Student: What surface does this antibody Fv cover on its target, a cupin domain-containing protein from Pseudomonas?

The target: MSGLTFFKLSDPGIGETGAPAADRLVEGAPTWTTWQLDQQSDRNVATGIWEVTPGAYRSVKGTTWEYCHILSGVSELIEDGQLPRRIQAGDSFVMKPGFTGVWKVLETTRKVWVTVEQQE

The starting heavy and light chains: VH: QVQLVESGGGSVQPGRSLRLSCEASGFKFSEYSMHWVRQPPGKGLEWVSSISSDGTYKAYADSVKGRFTISRDNARNSLYLQMNSLRLEDTAFYYCAKAKNGGDHPGLYLAYWGQGTLVTVSS VL: QSVLTQPPSASGTPGQRVTISCSGSSSISVYGSVYWYQQLPGTAPKLLIYRIDFRSSGVPDRFSGSRSGTSASLAISGLRSEDEADYYCAARVNPTINVQVFGTGTKVTVL

Predicted structure:
């Protein structure tokens, strides 16, 4: 098997669509699409692309460590008890295990992501 | 490690009630939706009911609406299924199940299953 | 509600390739993804393939998934006697909670 997986960020193929669960919805009717493009199952690592339409939802990371790089759009991350932080194309950040807050989507936002799931 | 242990199955006559329990461990139970799936002996899998992480949203298969009630106690890491007005066709193994995660990347697949508890409805 | 249709059975001899289809137009096309479960006799179902073609941890690479239009397929290459089991596809039917519908099931027999 090749040691490389390449992403086509502008055309990632067929994705899996969804929306926040009812108890996670904060505002509007955001919907998202997830493209998982590679994984290392033995190490609980996955990576891909995700896109969400305007609205707001509660983000709960649980045991997930997630690196995000924003490709397009504008959102705010509002960690519980903190002021909103704007995120937009070119921004990179990590959402750590235990994070709780609100992801508010101002303009349809697309990101590249890497998740590592901590074994429970 | 994730563990799900069902209990409360047994034999009952039609029209009677049973309450199933699922005890969860190895994860932060209150952060995940939980699910019941059943399987009549020798037949296929059927989704029965689901409950959101805080218990405020519940969904049921048409075949059980009005008769079954799903609930959870997040302080006790327990999932329940109250089954009223039981019918012969409710005879099945009942499984408690959990998705891999409940985060922003939807874990739309049931990665963790209990071993099931048998409910037999017969006259 | 939506029905995911599978052949009731499939068979092969050791070393052969067996393919199981899953058809269920609206659920697969709307939500984009298909999952596969293996159930060995007397055991709970086990997640085998998720998001069309990703193998769950510990699943050998002789198991593979694919999708074409509104149909999905599970292929088992290099068939072994331990692959004798029931196989179910599943797809999402409700975005509000993680709700899935299961396929009708396929019994795989190793001859």
């Amino acid at each position: 098997m090749s040691g490389l997986t390449f992403f086509k960020l502008s055309d990632p193929g067929i994705g899996e669509t969804g929306a926040p669960a009812a108890d996670r919805l904060v505002e509007g009717a955001p919907t998202w699409t997830t493209w998982q493009l590679d994984q290392q199952s033995d190490r609980n690592v996955a990576t891909g692309i995700w896109e969400v339409t305007p609205g707001a939802y509660r983000s709960v990371k649980g045991t997930t460590w997630e690196y995000c790089h924003i490709l397009s759009g504008v959102s705010e991350l509002i960690e519980d008890g903190q002021l909103p932080r704007r995120i937009q194309a070119g921004d990179s950040f990590v959402m750590k295990p235990g994070f709780t807050g609100v992801w508010k989507v101002l303009e349809t936002t697309r990101k590249v992501w890497v998740t590592v799931e901590q074994q429970e | 490690q994730v563990q799900l242990v069902e209990s409360g199955g047994g034999s009952v006559q039609p029209g009677r009630s049973l309450r199933l329990s699922c005890e969860a461990s190895g994860f932060k139970f209150s952060e995940y939706s939980m699910h019941w799936v059943r399987q009549p002996p020798g037949k296929g899998l059927e989704w029965v009911s689901s409950i959101s992480s805080d218990g405020t949203y519940k969904a049921y298969a048409d075949s059980v609406k009005g008769r079954f009630t799903i609930s959870r106690d997040n302080a006790r890491n327990s999932l329940y299924l109250q089954m009223n007005s039981l019918r012969l066709e409710d005879t099945a193994f009942y499984y408690c199940a959990k998705a891999k995660n409940g985060g922003d990347h939807p874990g739309l697949y049931l990665a963790y299953w209990g071993q099931g508890t048998l409910v037999t409805v017969s006259s | 509600q939506s029905v995911l249709t599978q052949p009731p059975s499939a068979s092969g001899t050791p070393g052969q390739r067996v393919t199981i289809s899953c058809s269920g137009s609206s659920s697969i096309s709307v939500y984009g993804s298909v999952y596969w479960y293996q159930q060995l006799p007397g055991t709970a179902p086990k997640l085998l393939i998720y998001r069309i073609d990703f193998r769950s941890s510990g699943v050998p690479d002789r198991f593979s998934g694919s999708r074409s239009g509104t149909s999905a397929s599970l292929a088992i290459s290099g068939l072994r006697s331990e692959d004798e089991a029931d196989y179910y596809c599943a797809a999402r039917v409700n975005p509000t909670i993680n709700v899935q519908v299961f396929g009708t099931g396929t019994k795989v027999t190793v001859l």

Tutor: Numbering each chain sequentially, the light chain covers the target's strands around Glu16 and Gln36. The heavy chain spans a short helix bearing Asp23 and Arg24, and its CDR-H3 reaches an aromatic patch beside Lys61. Every structure and binding outcome here is predicted, not measured.

Student: Should light Ser33→Gln with light Arg92→Leu go into affinity maturation?

Tutor: No; predicted binding falls sharply. Ser33 rests against target Glu16, and Arg92 hydrogen-bonds to target Thr17's backbone, which a leucine side chain cannot do. The mutant has no reliable pose, so the cause is uncertain.

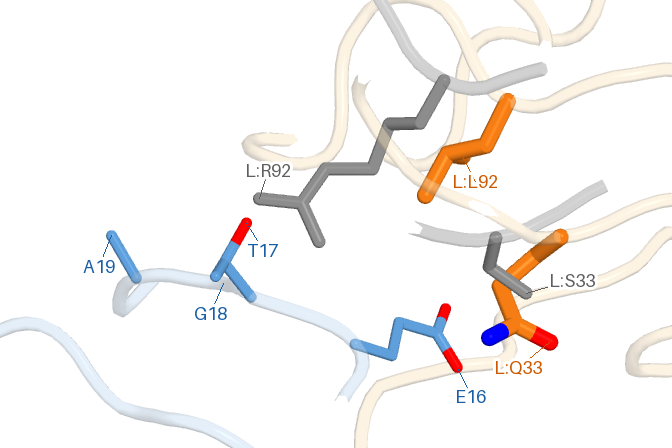
Light Arg92→Leu and Ser33→Gln near target Glu16 and Thr17, with old side chains gray, new ones orange and target residues blue. Throughout, dashed lines are the polar contacts of just the one model drawn; the description keeps to bonds found in a majority of the models.

Student: With only heavy Tyr32→His, heavy Asp54→Arg and light Arg51→Phe changed, would binding stay the same?

Tutor: No, it is predicted to drop steeply, with no dependable pose. Originally, Tyr32 hydrogen-bonds to target Glu120, Asp54 touches target Asp23, and Arg51 forms a salt bridge with target Glu16. Phenylalanine cannot supply that charge, one possible cause.

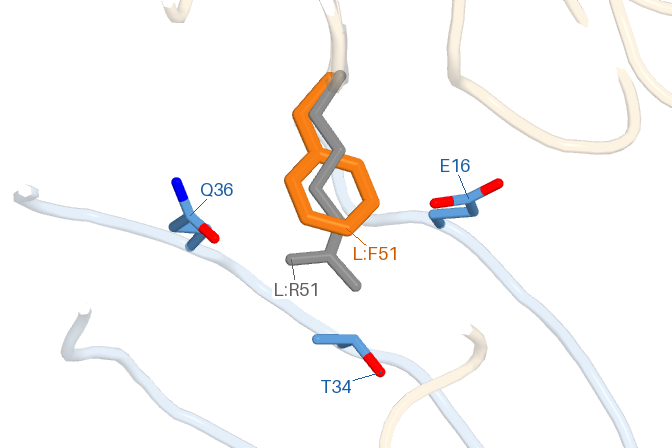
Light Arg51→Phe near target Glu16, Thr34 and Gln36.

Student: After heavy Phe27→Tyr and Glu31→Arg, how well does it bind?

Tutor: Probably far less well; the predicted placement becomes uncertain. Phe27 only grazes target Glu120, while Glu31 lies against target Val60 and bonds through its backbone to target Arg24. Another arginine there might be repelled.

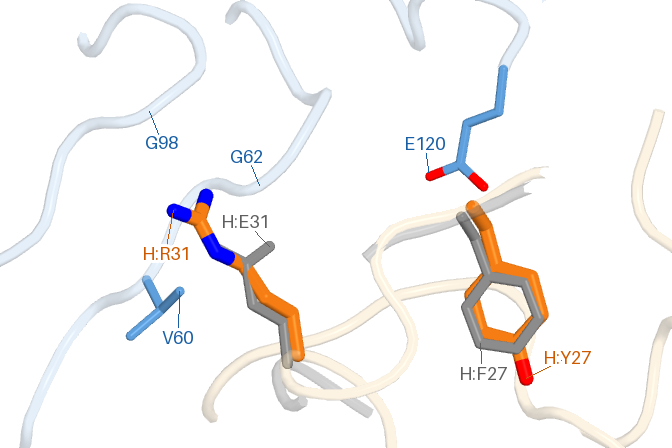
Heavy Glu31→Arg and Phe27→Tyr, overlaid on the earlier pose, near target Val60 and Glu120.

Student: Are heavy Phe27→Ala and Tyr57→Lys worth taking forward?

Tutor: No; they seem to undermine predicted binding badly, leaving no trustworthy pose. Heavy Tyr57 covers target Ala22, a nonpolar contact less suited to lysine. Shrinking Phe27 might also unsettle its own loop.

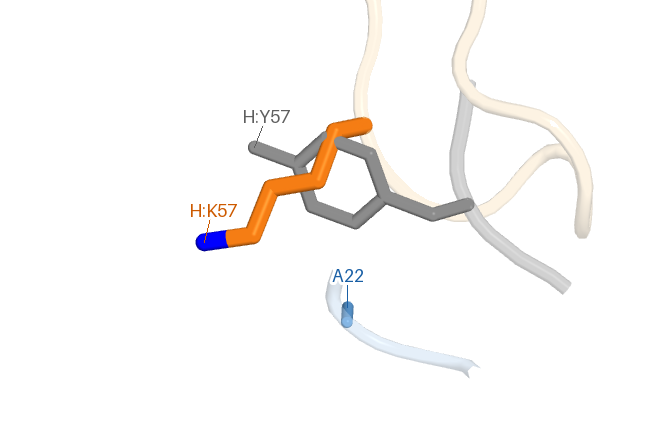
Heavy Tyr57→Lys beside target Ala22.

Student: Would heavy Gly102→Asn with light Ser33→Ala leave binding unchanged?

Tutor: No, it is predicted to increase, making this the current lead. Asn102 keeps glycine's backbone hydrogen bond to target Arg24, and Ala33 still sits against target Glu16. These unchanged contacts don't explain the gain.

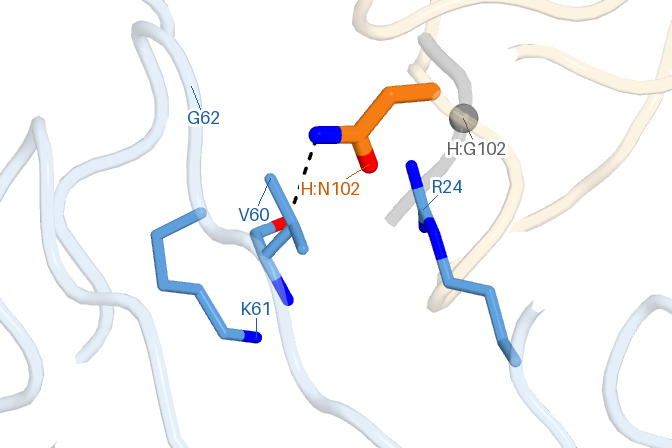
Heavy Gly102→Asn near target Arg24, Val60 and Lys61.

Student: How does it fare with heavy Asp54→Tyr, light Arg51→Glu and light Phe54→Tyr?

Tutor: Much worse than the current lead, by prediction, and without a credible pose. Asp54 contacts target Asp23, and Phe54 lies along target Gln36 through Gln39. My suspect is Glu51, which puts a negative charge where arginine pairs with target Glu16.

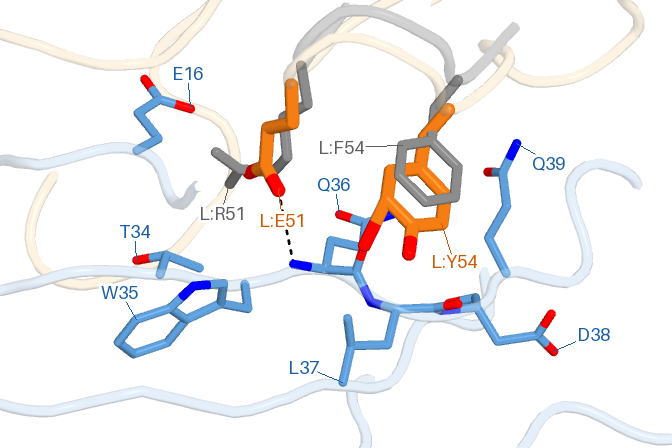
Light Phe54→Tyr and Arg51→Glu near target Glu16 and Gln36 through Gln39.

Student: Do heavy Asp54→His, light Ala33→His and light Pro95→Met belong in the maturation round?

Tutor: No; modelled binding suffers greatly. His54 removes a like-charge pairing with target Asp23, His33 bonds to target Glu16's backbone, and Met95 extends proline's contact with target Gly18 to its neighbours. But light Val30 and Tyr31 lose their backbone bonds to target Thr17, suggesting that the added bulk displaces CDR-L1.

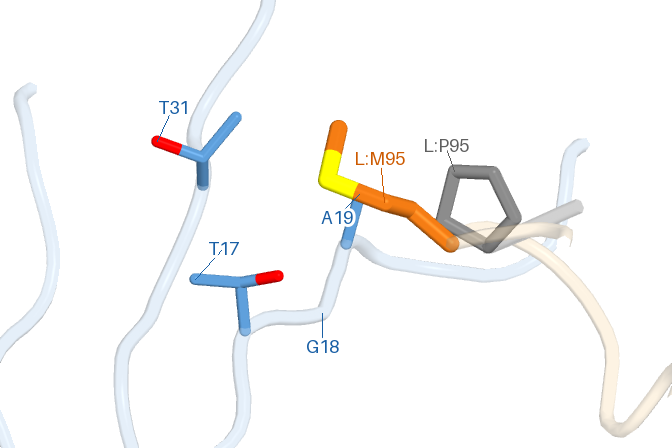
Light Pro95→Met near target Thr17, Gly18 and Ala19.

Student: If light Tyr35→Lys and Arg92→Lys were the only differences, would binding hold?

Tutor: No, a large decrease is predicted. In the current lead, Tyr35 hydrogen-bonds to target Glu16 and Arg92 forms a salt bridge with it. The lysines keep neither interaction, although Lys92 still bonds to target Thr17. Positive charge alone seems insufficient without the right geometry.

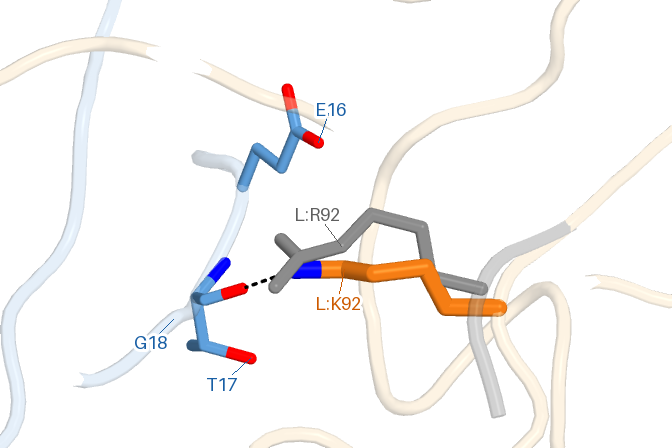
Light Arg92→Lys near target Glu16, Thr17 and Gly18.

Student: What is binding like after heavy Ser52→Met and light Tyr35→Phe?

Tutor: Probably far weaker, the prediction says. Met52 meets target Asp23 more fully than serine, but heavy Asp54 loses its backbone bond to that residue. Phe35 lacks the hydroxyl that bonds to target Glu16. Either loss could matter.

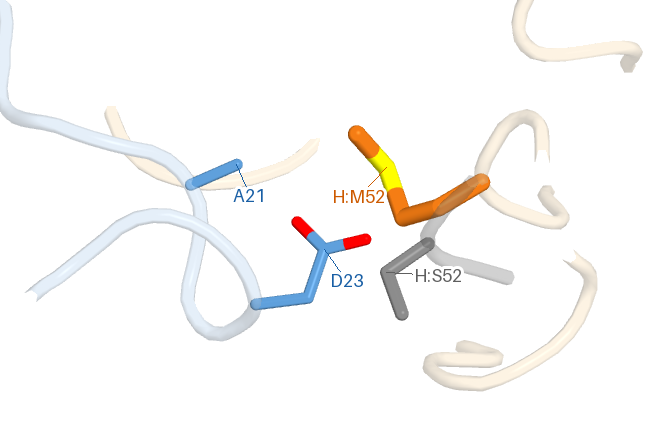
Heavy Ser52→Met near target Ala21 and Asp23.

Student: Should heavy Asp104→Ile, light Tyr50→Arg and light Thr96→Ile advance?

Tutor: No; predicted binding weakens severely and the pose is unresolved. Isoleucine cannot replace Asp104's salt bridge with target Lys61, and arginine may disturb Tyr50's hydrogen bonds to target Gln36 and Gln39. Thr96 only brushes the target.

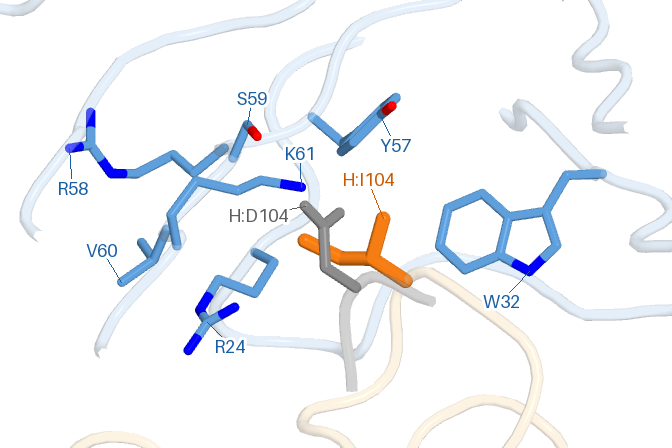
Heavy Asp104→Ile near target Trp32, Tyr57 and Lys61.

Student: With just heavy Asp104→Glu and light Tyr31→Trp, would binding remain the same?

Tutor: Yes, roughly, according to the prediction, so the current lead stays. Glu104 preserves the bridge to target Lys61 and adds contacts with target Trp32 and Trp50, though it nears the like-charged Glu66. Trp31 keeps the backbone bond to target Thr17. Retaining those interactions may explain the tolerance.

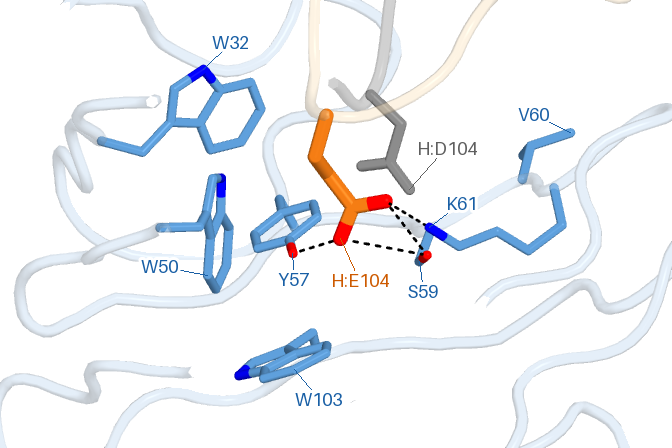
Heavy Asp104→Glu near target Trp32, Trp50, Tyr57 and Lys61.

Student: How well does it bind after heavy Ser52→Thr, Gly103→Asp and Pro106→Gly?

Tutor: Probably better, and this prediction makes it the current lead. Thr52 sits more snugly against target Asp23. Asp103 gains a salt bridge to target Lys61, where glycine has no steady contact, and Gly106, like the proline, only skims the target. The new bridge is a plausible cause, but isn't isolated.

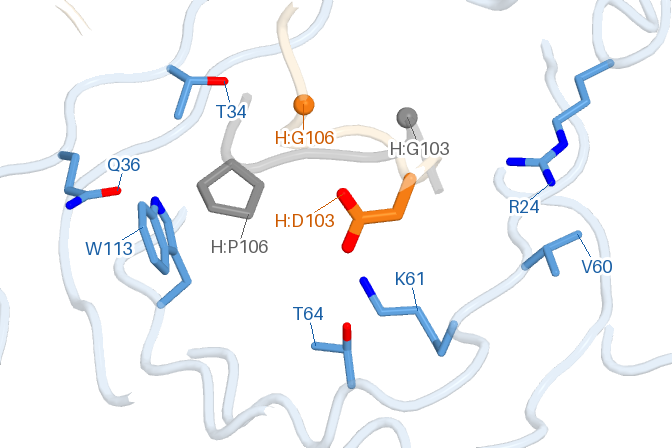
Heavy Gly103→Asp and Pro106→Gly near target Lys61, Thr34 and Trp113.

Student: Would you carry heavy Asp104→Leu and Gly107→Asp into maturation?

Tutor: No; they appear to cut predicted binding heavily. Leu104 still touches target Trp32, Trp50 and Tyr57, but loses aspartate's hydrogen bonds and its bridge to Lys61. Position 107 makes no lasting contact either way. This aromatic patch apparently needs more than a hydrophobic partner.

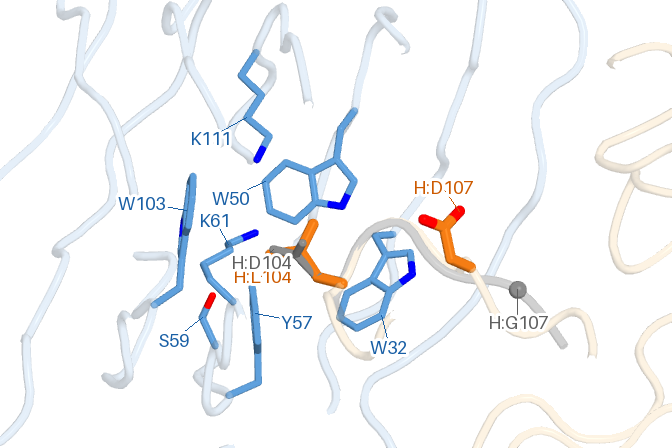
Heavy Asp104→Leu and Gly107→Asp near target Trp50, Tyr57 and Lys61.

Student: Would binding be unaltered by heavy Tyr32→Thr, light Tyr35→Phe and light Phe54→Leu?

Tutor: No, it is expected to fall a long way. The tyrosines' hydrogen bonds to target Glu120 and Glu16 vanish, and Leu54 loses phenylalanine's contact with target Leu37 and Asp38. Each substitution removes something, so the blame can't be assigned.

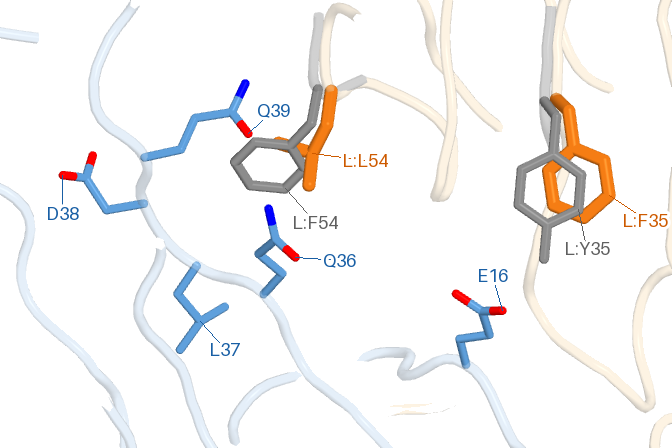
Light Phe54→Leu and Tyr35→Phe near target Glu16 and Gln36 through Gln39.

Student: And how does it bind after light Tyr50→Asn and Pro95→Trp?

Tutor: Probably less well, though the predicted drop is more moderate. Trp95 extends proline's contact from target Gly18 to Glu16 and Thr17, but the shorter Asn50 loses tyrosine's hydrogen bonds to target Gln36 and Gln39. That loss may outweigh the added contact.

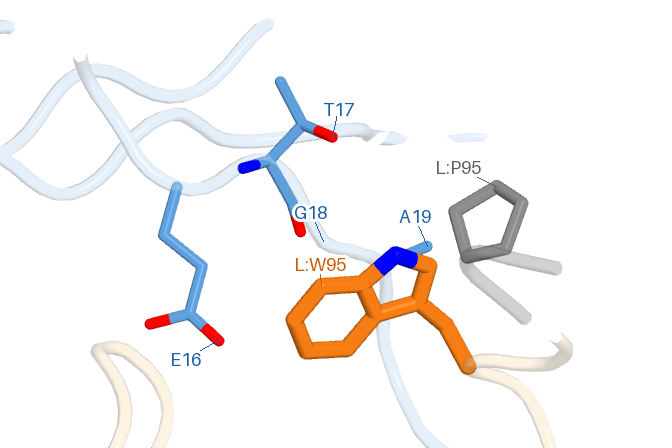
Light Pro95→Trp near target Glu16 through Ala19.

Student: Which design comes out best overall?

Tutor: The one carrying heavy Ser52→Thr, Gly102→Asn, Gly103→Asp and Pro106→Gly with light Ser33→Ala. It has a confident pose and is predicted to bind far better than the start.

Its sequences: VH: QVQLVESGGGSVQPGRSLRLSCEASGFKFSEYSMHWVRQPPGKGLEWVSSITSDGTYKAYADSVKGRFTISRDNARNSLYLQMNSLRLEDTAFYYCAKAKNNDDHGGLYLAYWGQGTLVTVSS VL: QSVLTQPPSASGTPGQRVTISCSGSSSISVYGAVYWYQQLPGTAPKLLIYRIDFRSSGVPDRFSGSRSGTSASLAISGLRSEDEADYYCAARVNPTINVQVFGTGTKVTVL

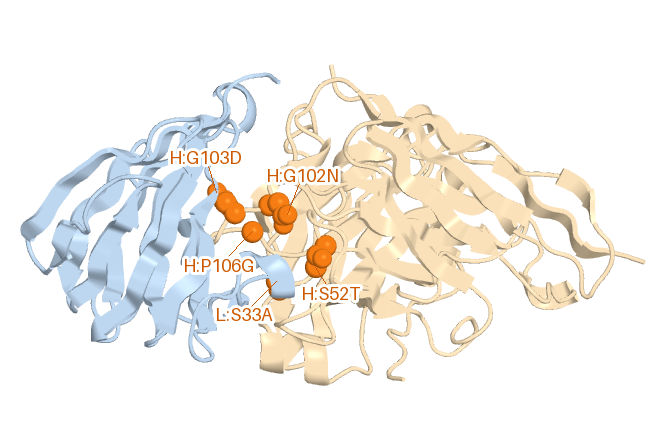
The final complex, with the target pale blue, the binder pale orange and side chains that differ from the start as orange spheres.

Student: So what does this target want from a binder?

Tutor: The predictions favor acidic side chains at heavy 103 and 104 facing target Lys61, with aspartate or glutamate at 104, and heavy His105 nestled by target Trp50 and Trp113. They favor surrounding target Glu16 with light Arg51, Arg92 and the hydroxyl of Tyr35, while light Tyr31's backbone pairs with target Thr17. Aromatic residues suit light 50 and 54 along target Gln36 through Gln39, with a hydroxyl at 50. Compact side chains suit light 33 and heavy 52.

They disfavor hydrophobic replacements at heavy 104, removing the partners of target Glu16, and bulk that adds contacts while costing backbone hydrogen bonds. Since every mutant combines substitutions, each single-position preference remains an inference.